# Designing a nanobody against a thioredoxin family protein

The target is a thioredoxin family protein from *Azovibrio restrictus*.

Target sequence: MDACSAPPRFRVFCLCAEWCATCREFQPLFERVAARHDQVDFHWVDVETHGDWADALDIETFPTLAVFQDELVLHYGPTYPKELVYVRTLETLLALDAEAARAYVDQDPQRLAWQQAADVEALRGYGRQLAAG

Starting nanobody, numbered sequentially along the chain: QVQLVESGGGLVQAGGSLRLSCAASGITISDSNMGWYRQAPGKERELVAGINPDGTTTYYADSVKGRFTISRDNAKNTVYLQMNSLKPEDTAVYYCAALKEGYVAKLYWGQGTQVTVSS

Predicted structure:
């Protein structure tokens, strides 16, 4: 049976460090929200334990959130660890279909620049490895 | 402009001791978590020790517990790592890091100091 083409796949990374108190306080919220979106791939990434690819990231803030629709990065930057702010930001992005996501990226020079960022490409590589496994 | 400047590294015999210092400028460390990372050749960077802003909570990697002590002197804007009973596997570049807590946390890095432990 030829399956229908899959809907766009969302993948959410939260980049954090174990010794960051803000991260430890945020993690339960991240996990609760992940449980409510079982069709979205959520990944908590401790940059200290994810090898040489995470060392290449130039992370200045924690938590840092990266949200992808397939290969398109919709958000790459800080997330405030308050439930209403986090959930509203995330669910606004998750509601975008492919056409709306492309337009969302195209309307903002920063979002366009993220598409070419070395950090984002490292995350894409990690995401592809997760999908292959 | 935030700067973290490490000092105190060098060559030491196994079983010896070193004390690393990290002097901060452009940031007041009294409201920051401070930490020491190390990276050995061919290995991933690892958090070695951390200390919260008022010094009441410390964190140590299992590999250094009982041998290393982190401390802070907020009046001098400086954090220290006392390294005792050094082993060849402690050889690495040691980096000071400041994690300024807030609504989001901001991370700052030093340039590193080399520690070499010979057998």
């Amino acid at each position: 049976m030829d399956a229908c083409s899959a809907p766009p796949r969302f993948r959410v990374f939260c980049l954090c460090a174990e010794w960051c108190a803000t991260c430890r306080e945020f993690q339960p919220l991240f996990e609760r929200v992940a449980a409510r979106h079982d069709q979205v791939d959520f990944h908590w990434v401790d940059v200290e334990t994810h090898g040489d690819w995470a060392d290449a990231l130039d992370i200045e803030t924690f938590p840092t959130l990266a949200v992808f629709q397939d290969e398109l990065v919709l958000h790459y930057g800080p997330t405030y660890p308050k439930e209403l702010v986090y959930v509203r930001t995330l669910e606004t992005l998750l509601a975008l279909d492919a056409e709306a996501a492309r337009a969302y990226v195209d309307q903002d020079p920063q979002r366009l620049a993220w598409q070419q960022a070395a950090d984002v490409e490292a995350l894409r590589g990690y995401g592809r490895q997760l999908a292959a496994g | 402009q935030v700067q973290l400047v490490e000092s105190g590294g060098g060559l030491v015999q196994a079983g010896g001791s070193l004390r690393l210092s990290c002097a901060a400028s452009g940031i007041t460390i009294s409201d920051s978590n401070m930490g020491w990372y190390r990276q050995a050749p061919g290995k991933e960077r690892e958090l070695v020790a951390g200390i919260n802003p008022d010094g009441t909570t410390t964190y140590y990697a299992d590999s250094v517990k009982g041998r290393f002590t982190i401390s802070r002197d907020n009046a001098k804007n400086t954090v220290y790592l006392q390294m005792n009973s050094l082993k060849p596997e402690d050889t690495a570049v040691y980096y000071c890091a400041a994690l300024k807590e807030g609504y989001v946390a901001k991370l700052y890095w030093g340039q590193g100091t080399q520690v070499t432990v010979s057998s």

Every structure and outcome here is computed, and none has been confirmed by experiment.

## Round 1: N33S

With N33S in CDR1, the nanobody is predicted to bind better. Asparagine only rests against the target's W19, whereas serine keeps that contact and hydrogen bonds to the W19 backbone. The shorter side chain probably places its polar group more suitably. The change is kept.

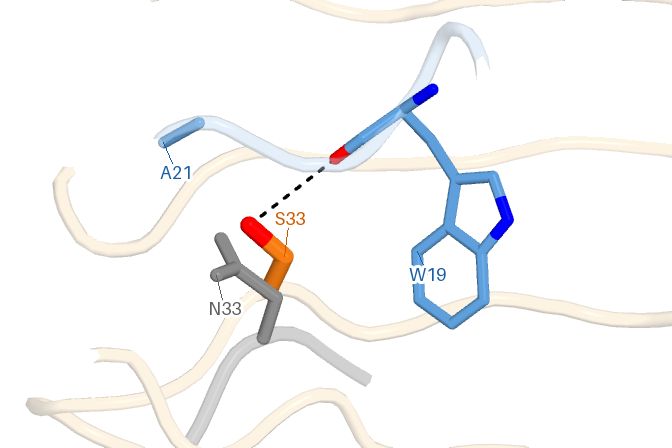
N33S near the target's W19 and A21, with the old side chain gray, the new one orange and target residues blue. Only one of the repeated predictions is pictured each time, with dashes for its possible hydrogen bonds; only those that persist from model to model count as bonds in the text.

## Round 2: L107F

Predicted binding is far worse after L107F in CDR3. Leucine touches the target's W19 and E60, and its backbone pairs with that of E60. The variant cannot be placed reliably on the target, perhaps because a rigid ring disturbs this pairing. Leucine stays.

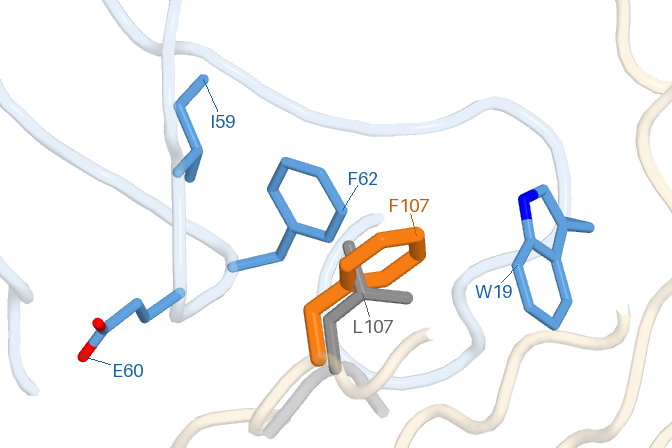
L107F beside the target's W19, I59, E60 and F62.

## Round 3: S33V, M34L and Y103V

Combining S33V and M34L in CDR1 with Y103V in CDR3 gives a design predicted to bind worse. V33 still touches the target's W19 but has no hydroxyl to bond with its backbone. Position 34 loses a marginal W19 contact, and position 103 keeps the target's Y80 but loses K82. The missing hydrogen bond is a plausible cause, though the changes cannot be separated. All are dropped.

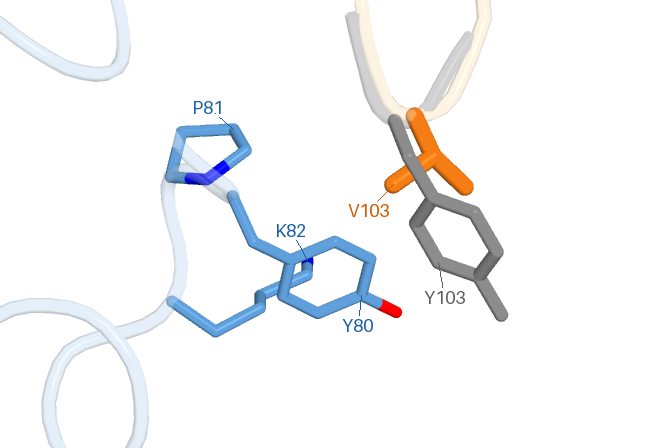
Y103V near the target's Y80, P81 and K82.

## Round 4: Y59P

Y59P in CDR2 leaves predicted binding about the same. Tyrosine lies against the target's E18, W19 and R24 and hydrogen bonds to R24. Proline retains only E18 and W19, suggesting that this particular link to R24 adds little. The best design so far keeps Y59.

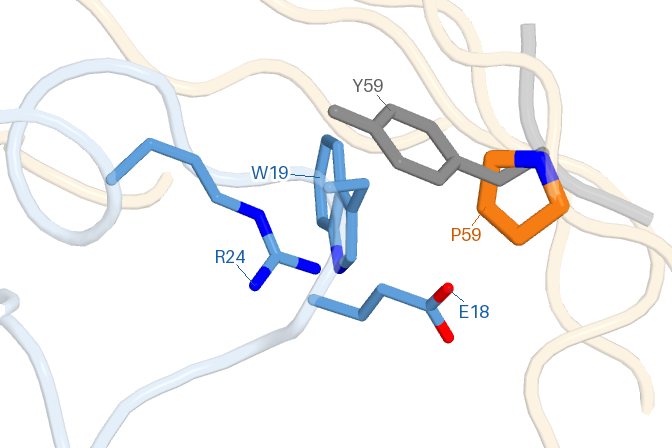
Y59P with the target's E18, W19 and R24.

## Round 5: V104S

The CDR3 change V104S is predicted to bind worse. Valine sits against the target's T61 and Y80, and serine trades those contacts for a hydrogen bond to the T79 backbone. That bond apparently cannot replace the nonpolar packing, so valine remains.

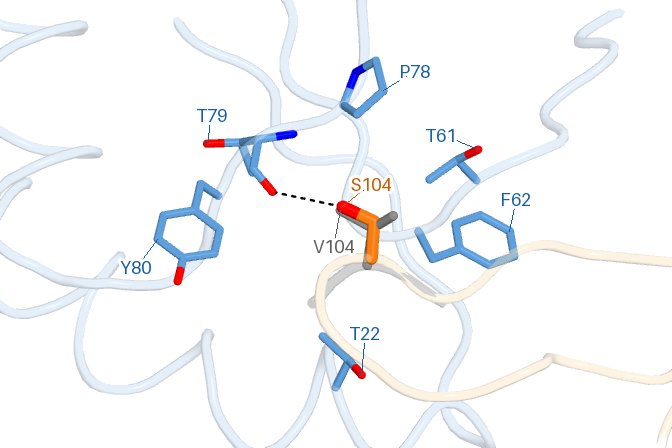
V104S among target residues including T61, T79 and Y80.

## Round 6: Y103G

Removing a CDR3 side chain with Y103G yields a nanobody predicted to bind better. Tyrosine leans on the target's Y80 and K82, while glycine merely grazes T22, Y80 and P81. The neighboring binder residue V104, however, now reaches the target's P78. Glycine's flexibility may let the loop settle closer, and the change is carried forward.

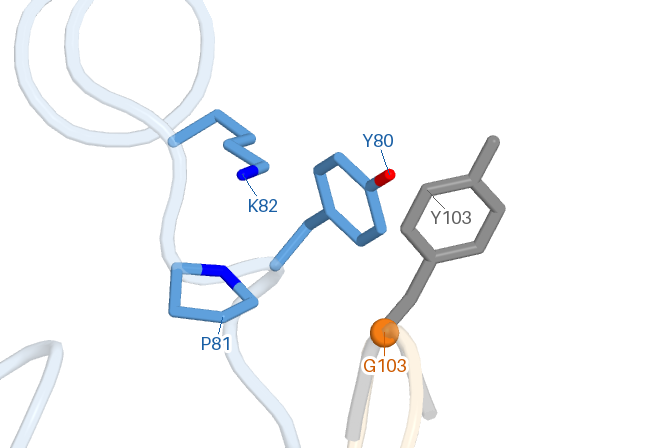
Y103G near the target's Y80, P81 and K82.

## Round 7: T57R and L107R

Together, T57R in CDR2 and L107R in CDR3 are predicted to bind better than the best design so far. R107 preserves leucine's backbone pairing with the target's E60 and exchanges its W19 contact for F62. It also forms salt bridges with E48 and E60 and hydrogen bonds to the I59 backbone. A long, positive side chain is a natural partner for these acidic loops.

Position 57 looks less favorable: threonine touches the target's R24, and arginine brings a like charge near it. R107 is thus the likelier source of the gain, although it is not tested alone. Both changes are kept.

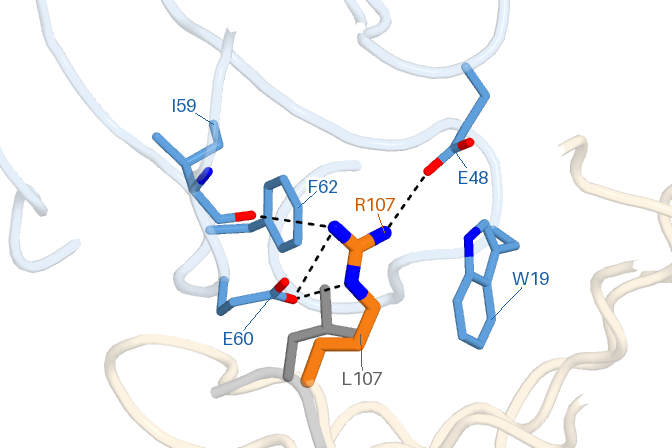
L107R with the target's W19, E48, I59, E60 and F62.

## Round 8: Y59K, A98I and R107N

A variant with Y59K in CDR2 and A98I and R107N in CDR3 is predicted to bind far worse. No dependable model of its complex emerges. Beforehand, Y59 touches the target's E18 and W19, A98 just brushes W19, and R107 engages E48 and E60. Neutral asparagine cannot form those salt bridges, but either of the other changes could also contribute. None is adopted.

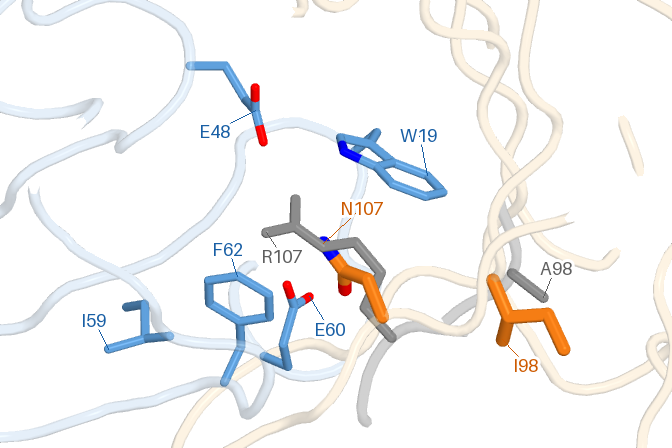
R107N and A98I laid onto the earlier design's pose, near the target's W19, E48 and E60.

## Round 9: E101Y

On making E101Y in CDR3, the design is predicted to bind far worse. Glutamate hydrogen bonds to the backbone of the target's A21 and T22 and to the T22 side chain, a good fit for an acid at the start of a helix. Losing these bonds may matter in this design, but the variant's position is too uncertain to show a cause. E101 stays.

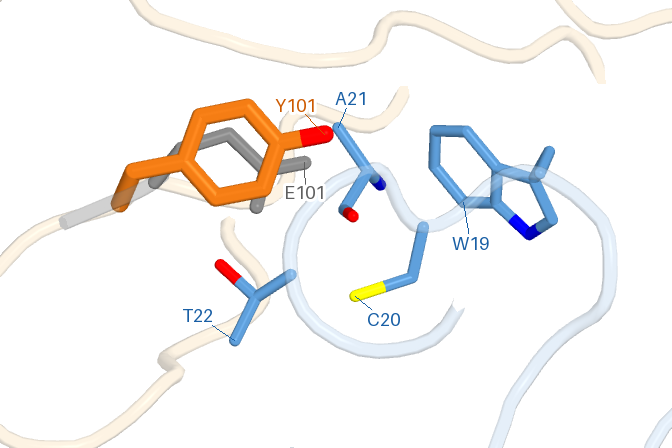
E101Y laid onto the earlier design's pose, beside the target's W19, C20, A21 and T22.

## Round 10: A97R

A97R, at the base of CDR3, is predicted to bind far worse. Alanine fits against the target's W19. Arginine gains a salt bridge with E48 and a hydrogen bond to the W19 backbone, but the binder's framework residue Y37 loses both its packing and its hydrogen bond with W19. The larger side chain seems to disrupt more than its new bonds repay, and it is rejected.

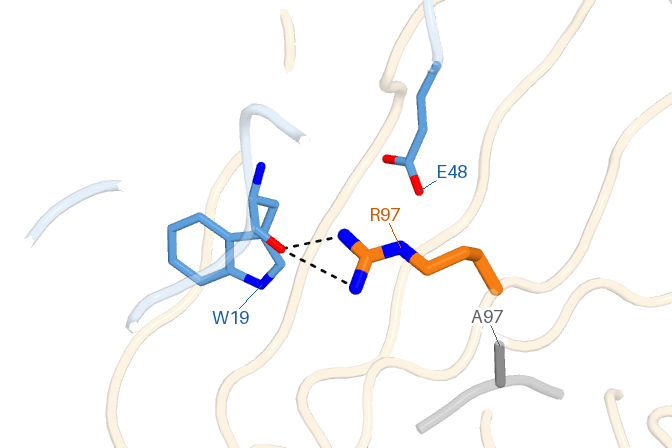
A97R next to the target's W19 and E48.

## Round 11: V104S

Tried on the best design so far, which now carries G103, R57 and R107, V104S is predicted to bind far worse. Serine again bonds to the target's T79 backbone, this time giving up P78 as well as T61 and Y80. The larger penalty may reflect valine's fuller packing in this design. Valine is retained.

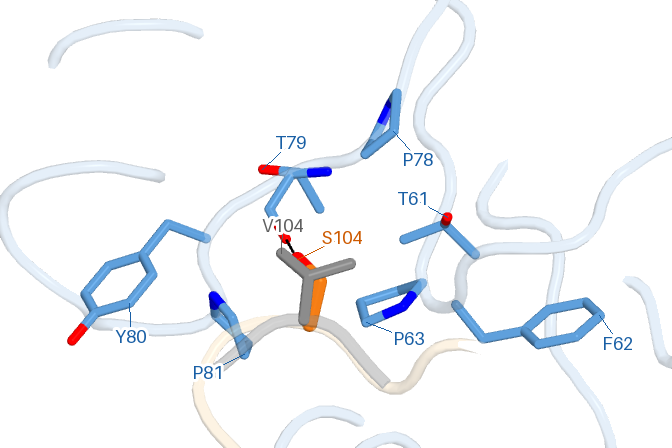
V104S among target residues including T61, P78, T79 and Y80.

## Round 12: L99R and A105T

Predicted binding is far worse with the CDR3 pair L99R and A105T. L99 nestles against the target's W19, C20 and F62, while A105 touches F62 and pairs with its backbone. The variant has no trustworthy placement. A charge in this nonpolar patch could be responsible, as could a branched side chain beside the backbone pairing. Both changes are discarded.

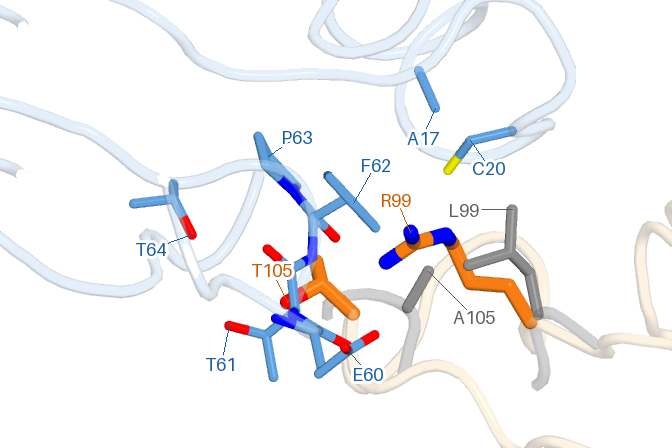
A105T and L99R laid onto the earlier design's pose, near target residues including C20, T61 and F62.

## Round 13: S32A, N52D and V104I

With S32A in CDR1, N52D in CDR2 and V104I in CDR3, the nanobody is predicted to bind better. Position 32 has no lasting target contact before or after. The binder's N52 has none either, but aspartate there forms a salt bridge with the target's R24. I104 keeps valine's contacts with T61, P78 and Y80 and extends to T79. Charge pairing and fuller packing could each help, and all three changes go forward.

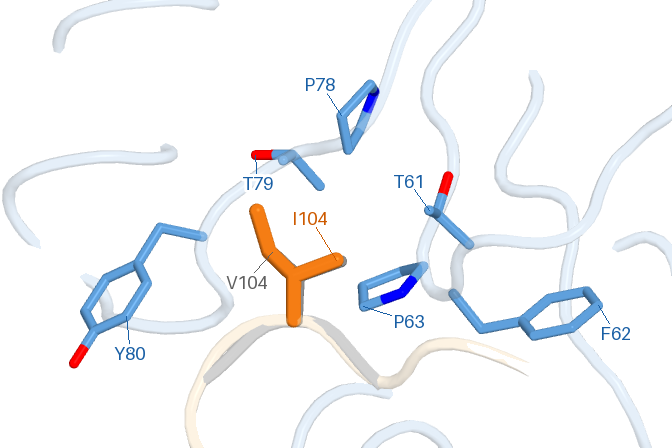
V104I among target residues including T61, P78, T79 and Y80.

## Round 14: E101Y and K106T

Made together in CDR3, E101Y and K106T give a design predicted to bind better. Tyrosine loses glutamate's hydrogen bonds to the target's T22, but still bonds to the A21 backbone and lies against both residues. T106 only skims the target's E60 and T61, where lysine rested on T61.

The contacts do not explain the contrast with round 9. Tyrosine's effect appears to depend on its surroundings, whether K106T or the changes from round 13. Both new changes are kept.

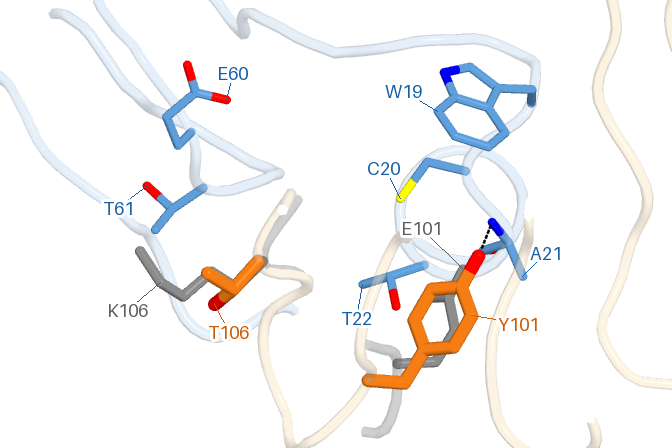
E101Y and K106T with target residues including A21, T22, E60 and T61.

## Round 15: R57Y, L99Y and Y101K

The combination of R57Y in CDR2 with L99Y and Y101K in CDR3 is predicted to bind far worse. Y57 leaves the target's R24 for W19, removing a like-charge pairing. Y99 keeps leucine's contacts and adds A17 and a hydrogen bond to E48. K101, though, loses A21 and scarcely reaches T22. That loss, or crowding at position 99, may outweigh the additions. None of these changes is kept.

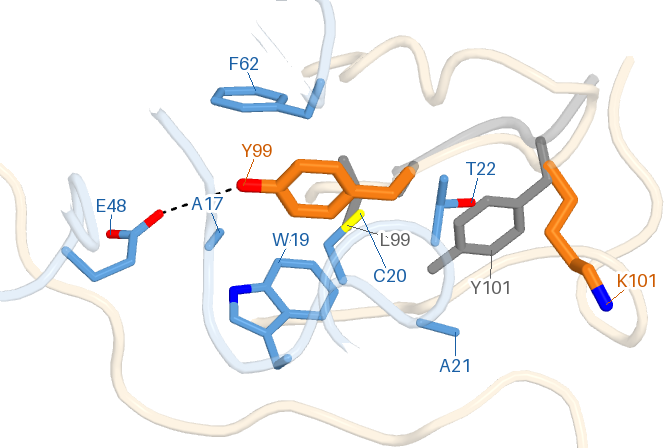
L99Y and Y101K with target residues including A17, W19, A21, T22 and E48.

## The final design

The best design overall comes from round 14 and carries S32A, N33S, N52D, T57R, E101Y, Y103G, V104I, K106T and L107R. It is predicted to bind far better than the starting nanobody, and its interface is modelled with confidence.

Final sequence: QVQLVESGGGLVQAGGSLRLSCAASGITISDASMGWYRQAPGKERELVAGIDPDGTRTYYADSVKGRFTISRDNAKNTVYLQMNSLKPEDTAVYYCAALKYGGIATRYWGQGTQVTVSS

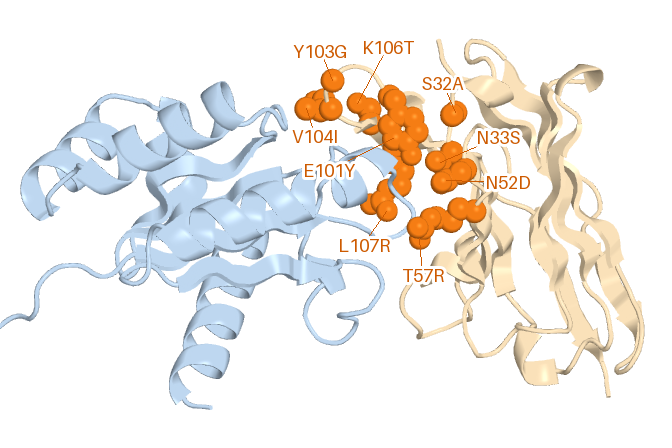
The final complex, with the target pale blue, the binder pale orange and side chains that differ from the start as orange spheres.

## What this target wants from a binder

The predictions favor a close fit around the target's W19, supplied by a small polar residue at binder position 33, framework residues Y37 and L47, and a leucine at 99 that also meets the target's C20 and F62. In CDR3, they favor glycine at 103, valine or isoleucine at 104 against the target's T61, P78 and Y80, and backbone pairing from 105 and 107 to the target's F62 and E60.

The favored designs also match charges, with binder R107 facing the target's E48 and E60 and binder D52 facing R24. Position 101 holds the target's A21 and T22 with glutamate or, in a suitable context, tyrosine.

The predictions disfavor arginine at 97, serine at 104 and phenylalanine at 107, and, less certainly, arginine or tyrosine at 99. Against this target, a new polar bond is not expected to help if it costs the packing around W19 or Y80.